Substitutions in a nanobody against SdhE

The target was the bacterial FAD assembly factor SdhE, or possibly one domain of it: MNIVLTKNEALVLFEFLSRFNESDKKELFEDQAEEKVLWDIEALLERQLSEPFRRNYSKIIKQAREQVRDEIE

The starting nanobody, numbered sequentially along its chain, was: QVQLQESGGGLVQAGGSLRLSCAASGRSISSRPVGWYRQAPGKERELVATIGSRDYTDYADSVRGRFTIARDNAKNTVYLQMNSLNPEDTAVYYCNALLYDRDLGLNDQYWGQGTQVTVSS

Predicted structure:
């Protein structure tokens, strides 16, 4: 089964999962399998992205967030 | 609050080997993306090898097959084994880890101070 994300969606999701999976979050899961899937998704995104290893990572993520979020003027 | 310290550099003859270490203190790097970079005199810093959060590794073409990146979580350390060295490998080698930055509210790259590698012919 394949899921298609835009580059910006992948960046935003990677940054979130990278922070979330490092946090103390055991009470949020009903089963350890849920936690494992999140770690597996983080790793898959990491392998597809060059940005985690680039000098301007945080700027790139801020720009990706701006492109993905909904804005109401 | 985090310190990355590279070590293991030095002078080595062409064809020789060195093992670089990147030891972290203050914070864990055991599940973090870590990269080795190098900068030769007069050149831009370039990515050499990476190890991801699930230990997936990747290498620059110029070092593939000669260099190996590995992680020792018990020592909070990432290594770069460099074999079959040649004079073109001469550079300052830096490690970098992607860690949460409290002031930014995002991950950011944290750099070590570097270790010199010199390969003589």
């Amino acid at each position: 089964m394949n899921i298609v994300l835009t580059k910006n969606e992948a960046l935003v999701l990677f940054e979130f999962l990278s922070r979330f999976n490092e946090s103390d979050k055991k009470e949020l899961f009903e089963d350890q399998a849920e936690e494992k899937v999140l770690w597996d998704i983080e790793a898959l995104l990491e392998r597809q992205l060059s940005e985690p290893f680039r000098r301007n990572y945080s700027k790139i993520i801020k720009q990706a967030r701006e492109q993905v979020r909904d804005e109401i003027e | 609050q985090v310190q990355l310290q590279e070590s293991g550099g030095g002078l080595v003859q062409a064809g020789g080997s060195l093992r670089l270490s990147c030891a972290a203190s203050g914070r864990s790097i055991s599940s973090r993306p870590v990269g080795w970079y190098r900068q030769a005199p007069g050149k831009e810093r370039e990515l050499v090898a990476t190890i991801g959060s699930r230990d997936y590794t990747d290498y620059a073409d110029s070092v593939r097959g000669r260099f190996t990146i590995a992680r020792d979580n018990a020592k909070n350390t990432v290594y770069l084994q460099m074999n079959s060295l040649n004079p073109e490998d001469t550079a300052v080698y830096y490690c970098n880890a992607l860690l949460y930055d409290r002031d930014l509210g995002l991950n950011d790259q944290y750099w070590g101070q570097g270790t010199q590698v010199t390969v003589s012919s």

All structures and outcomes here were predicted by computation, and none was measured.

After Tyr100Lys in CDR3, the binder was predicted to hold the target far more loosely than the incumbent, which was the starting design. Tyr100 had rested against the target's Arg19, whereas the lysine candidate could not be placed reliably. Trading an aromatic ring for a positive charge beside arginine probably introduced repulsion.

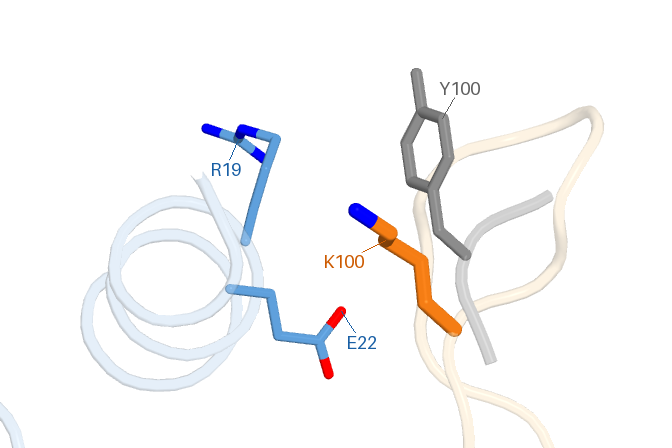
Tyr100Lys beside the target's Arg19 and Glu22, with the old side chain gray, the new one orange and target residues blue. Each close-up shows one of several predicted models, with close polar atoms joined by dashes; some don't hold up in repeat predictions, and the text doesn't count them.

Relative to the incumbent, Asn96Thr with Gln109Glu in CDR3 was predicted to favor complex formation. Neither residue at 96 kept a steady contact. Gln109 had hydrogen-bonded to the backbone of the target's Arg54 and Arg55; Glu109 still lay against Arg55 but bonded to the backbone of Asn56 and Tyr57. The binder's Asp108 and Trp111 gained packing, and its Arg45 no longer sat near the like-charged target Arg55. An acid plausibly suited this positive loop, though neither substitution was isolated. Both entered the new incumbent.

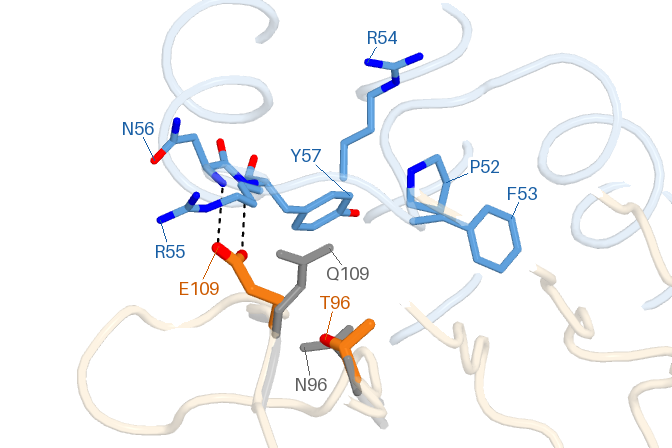
Gln109Glu and Asn96Thr with the target's Pro52 through Tyr57.

Under Val34Thr in CDR1 and Leu106Gly in CDR3, the modelled interface became far weaker. Position 34 only grazed the target's Phe53 either way. Leu106 had nestled against the target's Glu15, Ser58, Ile61 and Lys62, packing that glycine could not supply, and the binder's Asp108 lost its hold on Ser58. Removing the leucine was the likelier cause.

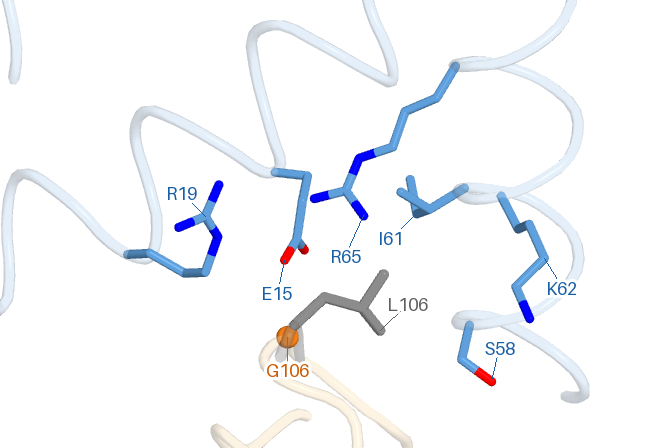
Leu106Gly with the target's Glu15, Ser58, Ile61 and Lys62.

Ser53His in CDR2 with Gly105Thr in CDR3 made for a much worse predicted binder, with no dependable binding arrangement. Ser53 had hydrogen-bonded to the target's Glu46 through both backbone and side chain, while Gly105 had brushed Arg19 and Arg65. Either larger residue might have crowded its site.

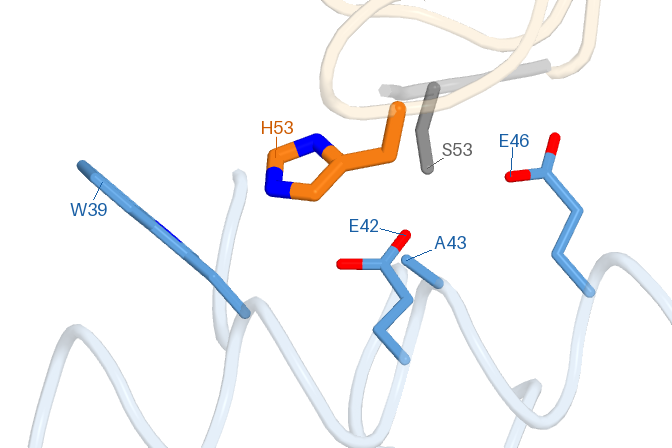
Ser53His with the target's Trp39, Glu42, Ala43 and Glu46.

With Val34Phe and Asn107Arg, the binder was expected to bind far worse, and its placement became uncertain. Asn107, in CDR3, had hydrogen-bonded to the target's Glu15 and Ser18 and leaned on Tyr57. Arginine may have been too long for that arrangement despite its attraction to glutamate, but the bulky Phe34 could also have disturbed the nanobody.

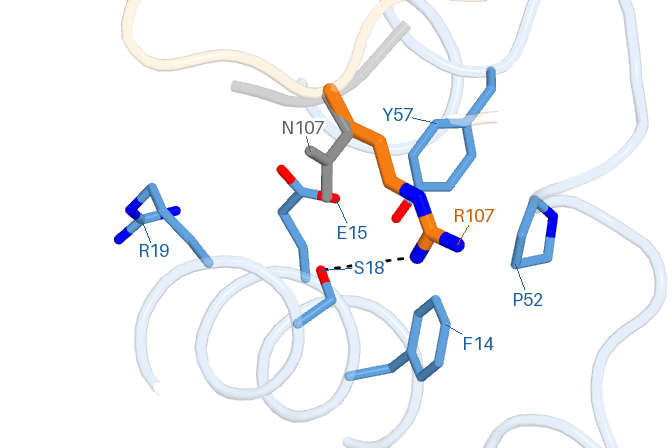
Asn107Arg with the target's Glu15, Ser18 and Tyr57.

After Gly105Tyr and Leu106Arg, the predicted grip was far looser than the incumbent's, and no convincing complex emerged. Arginine put a positive charge where leucine had met the target's Ile61 and Lys62, while tyrosine replaced a flexible glycine. Either could have unsettled CDR3.

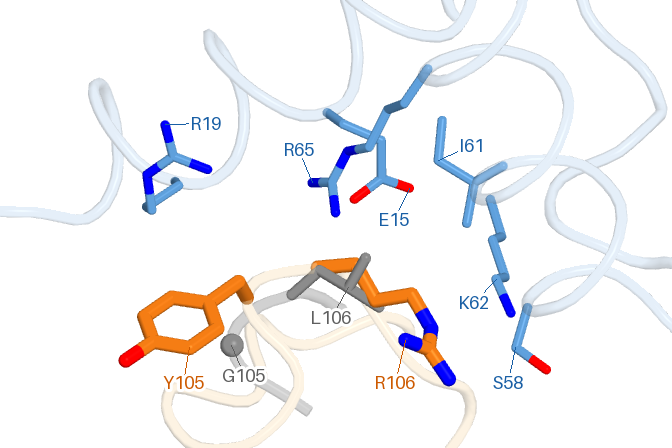
Leu106Arg and Gly105Tyr with the target's Arg19, Ile61, Lys62 and Arg65.

Leu106Phe alone seemed, in the prediction, to strongly disfavor complex formation. The ring kept leucine's partners and reached the target's Arg65, and new contacts included a salt bridge from the binder's Arg32 to Glu42. However, the binder's Asp108 let go of Ser58, and its Glu109 no longer packed against Arg55. The rigid ring may have shifted the loop, a cost that the added contacts did not repay.

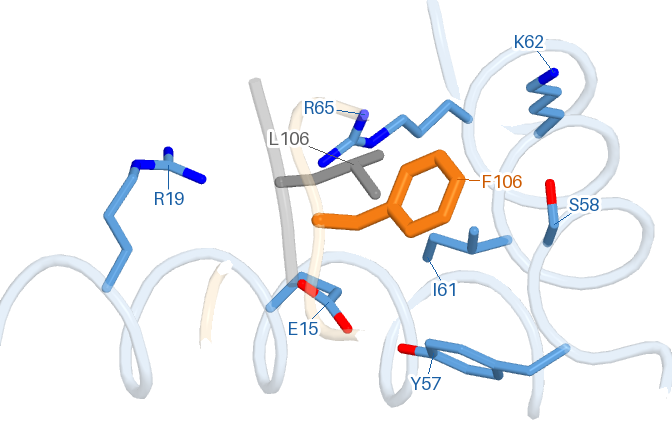
Leu106Phe with the target's Glu15, Ser58, Ile61, Lys62 and Arg65.

Under Ile51Val in CDR2 and Asp108Thr in CDR3, the computed interface became weaker. Position 51 remained marginal to the interface. Asp108 had hydrogen-bonded to and pressed against the target's Ser58, which threonine only skimmed, and the binder's Arg45 again approached the target's Arg55. Losing the aspartate was the more plausible explanation.

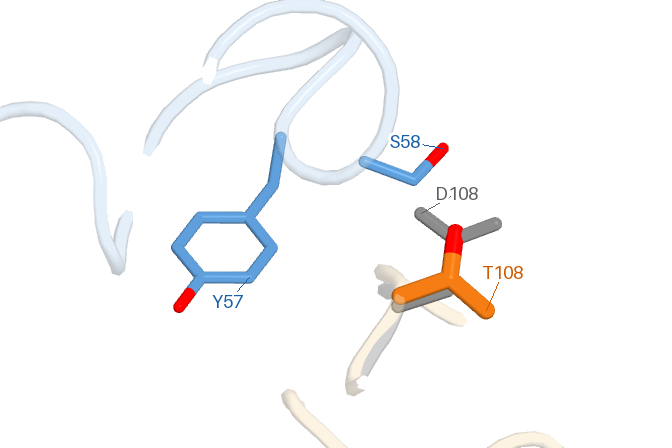
Asp108Thr with the target's Tyr57 and Ser58.

Ser53Gly with Leu106Ile made for an essentially unchanged predicted binder, so the incumbent stayed. Gly53 retained the backbone hydrogen bond to the target's Glu46, and Ile106 kept leucine's partners except Ile61. The serine hydroxyl thus appeared dispensable, at least in this pairing.

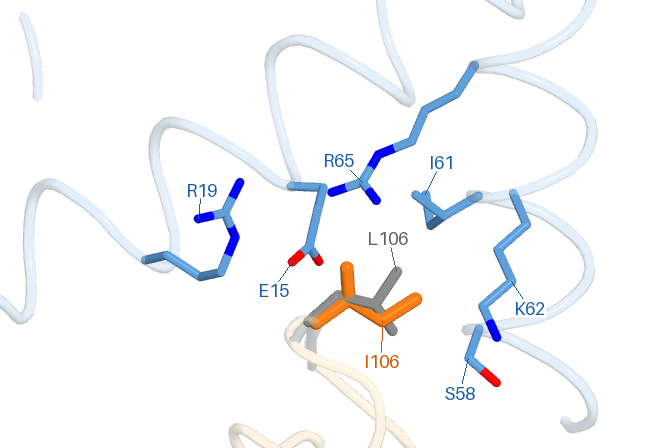
Leu106Ile with the target's Glu15, Ser58, Ile61 and Lys62.

With Ser53Tyr and Leu106Ala, predicted binding was far worse, and the candidate found no trustworthy position. Tyrosine added bulk where serine had bonded to the target's Glu46, while alanine removed most of the side chain that had met Ile61 and Lys62. Their effects could not be separated.

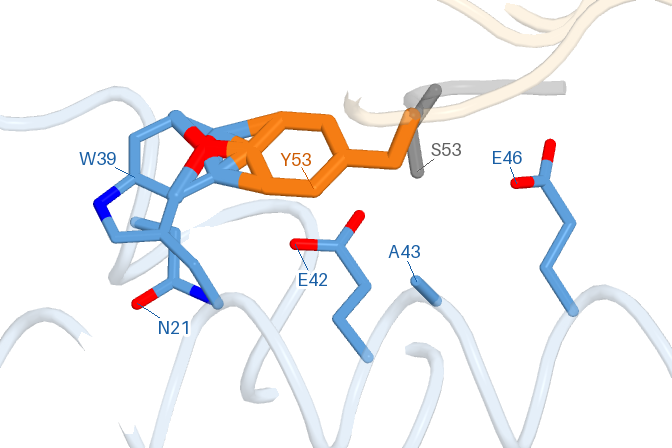
Ser53Tyr with the target's Trp39, Glu42, Ala43 and Glu46.

After Leu106Lys, the binder was expected to hold on far more loosely, and it could not be docked with confidence. Although the target's Glu15 lay nearby, so did Lys62 and Arg65. Leucine's patch apparently needed a nonpolar side chain rather than another positive charge.

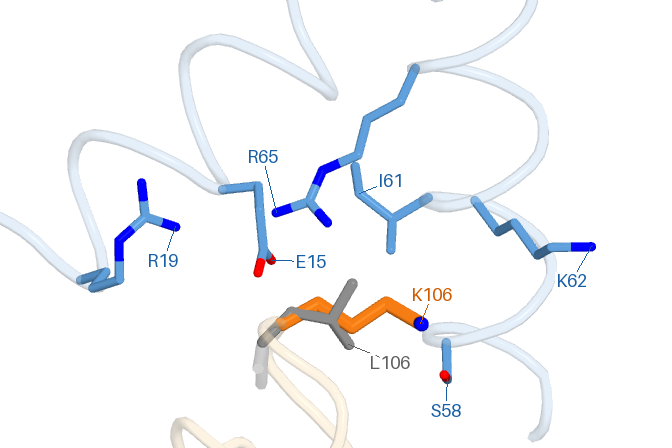
Leu106Lys with the target's Glu15, Ile61, Lys62 and Arg65.

Relative to the incumbent, Leu98Gly with Asn107His in CDR3 was predicted to strongly disfavor the complex, leaving its geometry unresolved. Leu98 had filled a hydrophobic patch formed by the target's Phe14, Pro52 and Tyr57. Glycine presumably emptied it, and histidine may not have reproduced asparagine's bonds to Glu15 and Ser18.

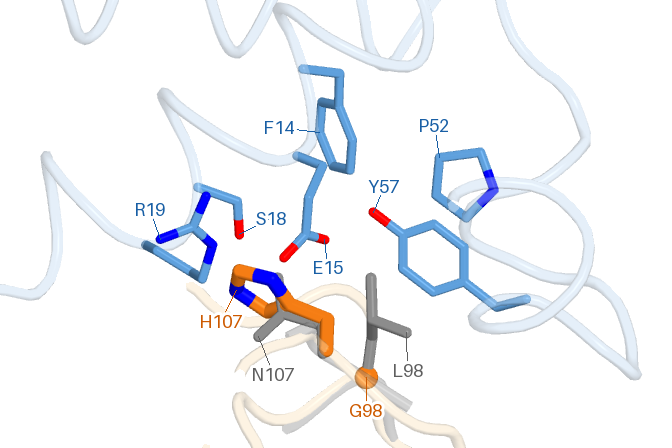
Asn107His and Leu98Gly, laid onto the earlier design's pose, with the target's Phe14, Glu15, Ser18, Pro52 and Tyr57.

Under Tyr100Arg, the modelled interface became weaker. Tyrosine's packing against the target's Arg19 vanished, and the new arginine found no lasting partner. The penalty was milder than with lysine, but both results suggested that a neutral ring suited this site better than a cation.

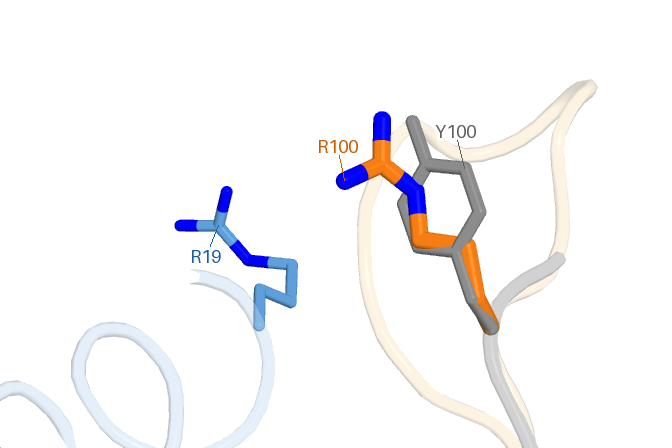
Tyr100Arg with the target's Arg19.

Arg54Tyr in CDR2 made for a better predicted binder. The binder's Arg54 had formed a salt bridge with the target's Asp40 and touched Ala43. Tyrosine gave up the bridge, but lay across Trp39, Glu42 and Ala43 and hydrogen-bonded to Glu42. Broad aromatic packing was apparently worth more than the charge pair, and this candidate became the incumbent.

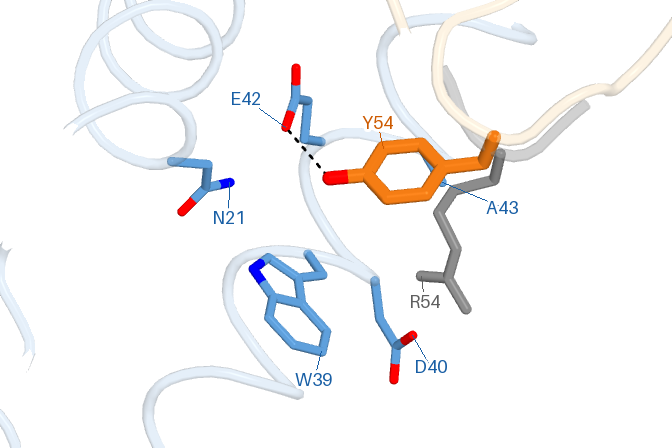
Arg54Tyr with the target's Trp39, Asp40, Glu42 and Ala43.

With Tyr54Glu and Glu109Gln, the binder was expected to bind far worse. Glu54 lost the ring's contacts with the target's Trp39 and Glu42 and brought a negative charge near Asp40. Gln109 exchanged bonds to the target's Asn56 and Tyr57 backbone for one to Pro52, and the binder's Asp108 lost its packing against Ser58. Both substitutions probably contributed.

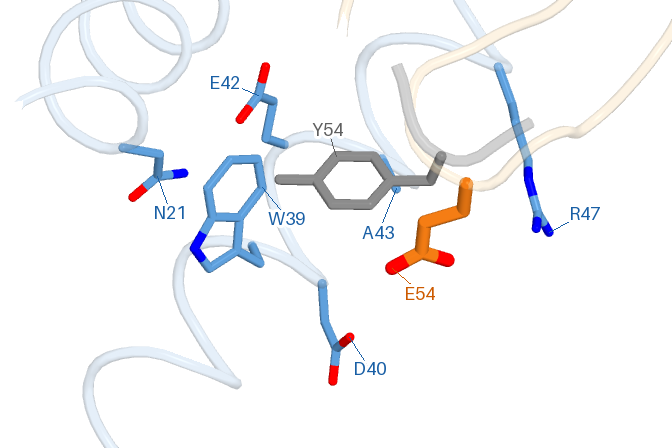
Tyr54Glu with the target's Trp39, Asp40, Glu42 and Ala43.

After Leu106Met, the predicted hold was about as tight as the incumbent's, and the substitution was not kept. Methionine preserved packing against the target's Ser58, Ile61 and Lys62, though not Glu15. Like isoleucine, it offered a nonpolar chain of roughly leucine's size.

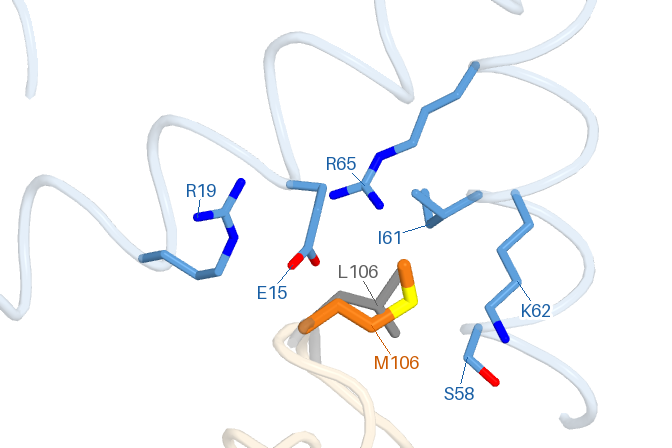
Leu106Met with the target's Glu15, Ser58, Ile61 and Lys62.

Relative to the incumbent, Leu106Met with Glu109Asp was predicted to favor complex formation. Met106 now met all of leucine's partners plus the target's Arg65. Asp109 kept the bonds to the Asn56 and Tyr57 backbone and packed against Tyr57 as well as Arg55. Because methionine alone had been neutral, the gain pointed to the shorter acid, possibly in cooperation with methionine. Both were kept.

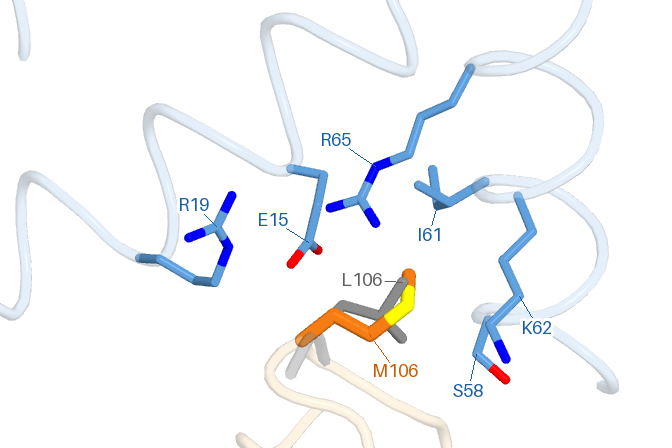
Leu106Met with the target's Glu15, Ser58, Ile61, Lys62 and Arg65.

That candidate was the best overall, predicted to bind far better than the start. It carried Arg54Tyr, Asn96Thr, Leu106Met and Gln109Asp: QVQLQESGGGLVQAGGSLRLSCAASGRSISSRPVGWYRQAPGKERELVATIGSYDYTDYADSVRGRFTIARDNAKNTVYLQMNSLNPEDTAVYYCTALLYDRDLGMNDDYWGQGTQVTVSS

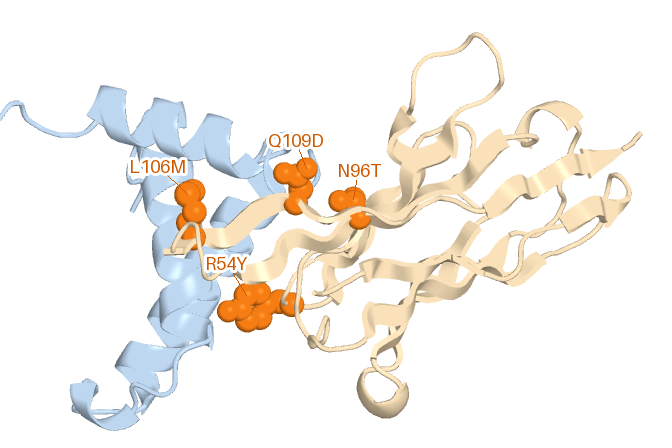
The final complex, with the target pale blue, the binder pale orange and side chains that differ from the start as orange spheres.

Against this target, the predictions favored an interface carried by CDR3 and supported by CDR2. Binder position 106 did best with a medium-sized aliphatic side chain against the target's Ser58, Ile61 and Lys62. Tyrosine suited both position 54, against Trp39 and Glu42, and position 100, against Arg19. An acid at 109, preferably aspartate, appeared to suit the target's Arg55 to Tyr57 stretch. Paired substitutions also supported, less directly, keeping the binder's Leu98 in its hydrophobic patch, Asn107 and Asp108 for hydrogen bonding, and small residues at 53 and 105. The binder's Arg32, Pro33, Tyr37, Thr50 and Tyr56 made contacts too, but were never varied.

The predictions argued against positive charge at binder positions 100 and 106, and against phenylalanine at 106. With less certainty, they also disfavored a tiny residue at 98 or 106, bulk at 53, and an acid at 54 beside the target's Asp40.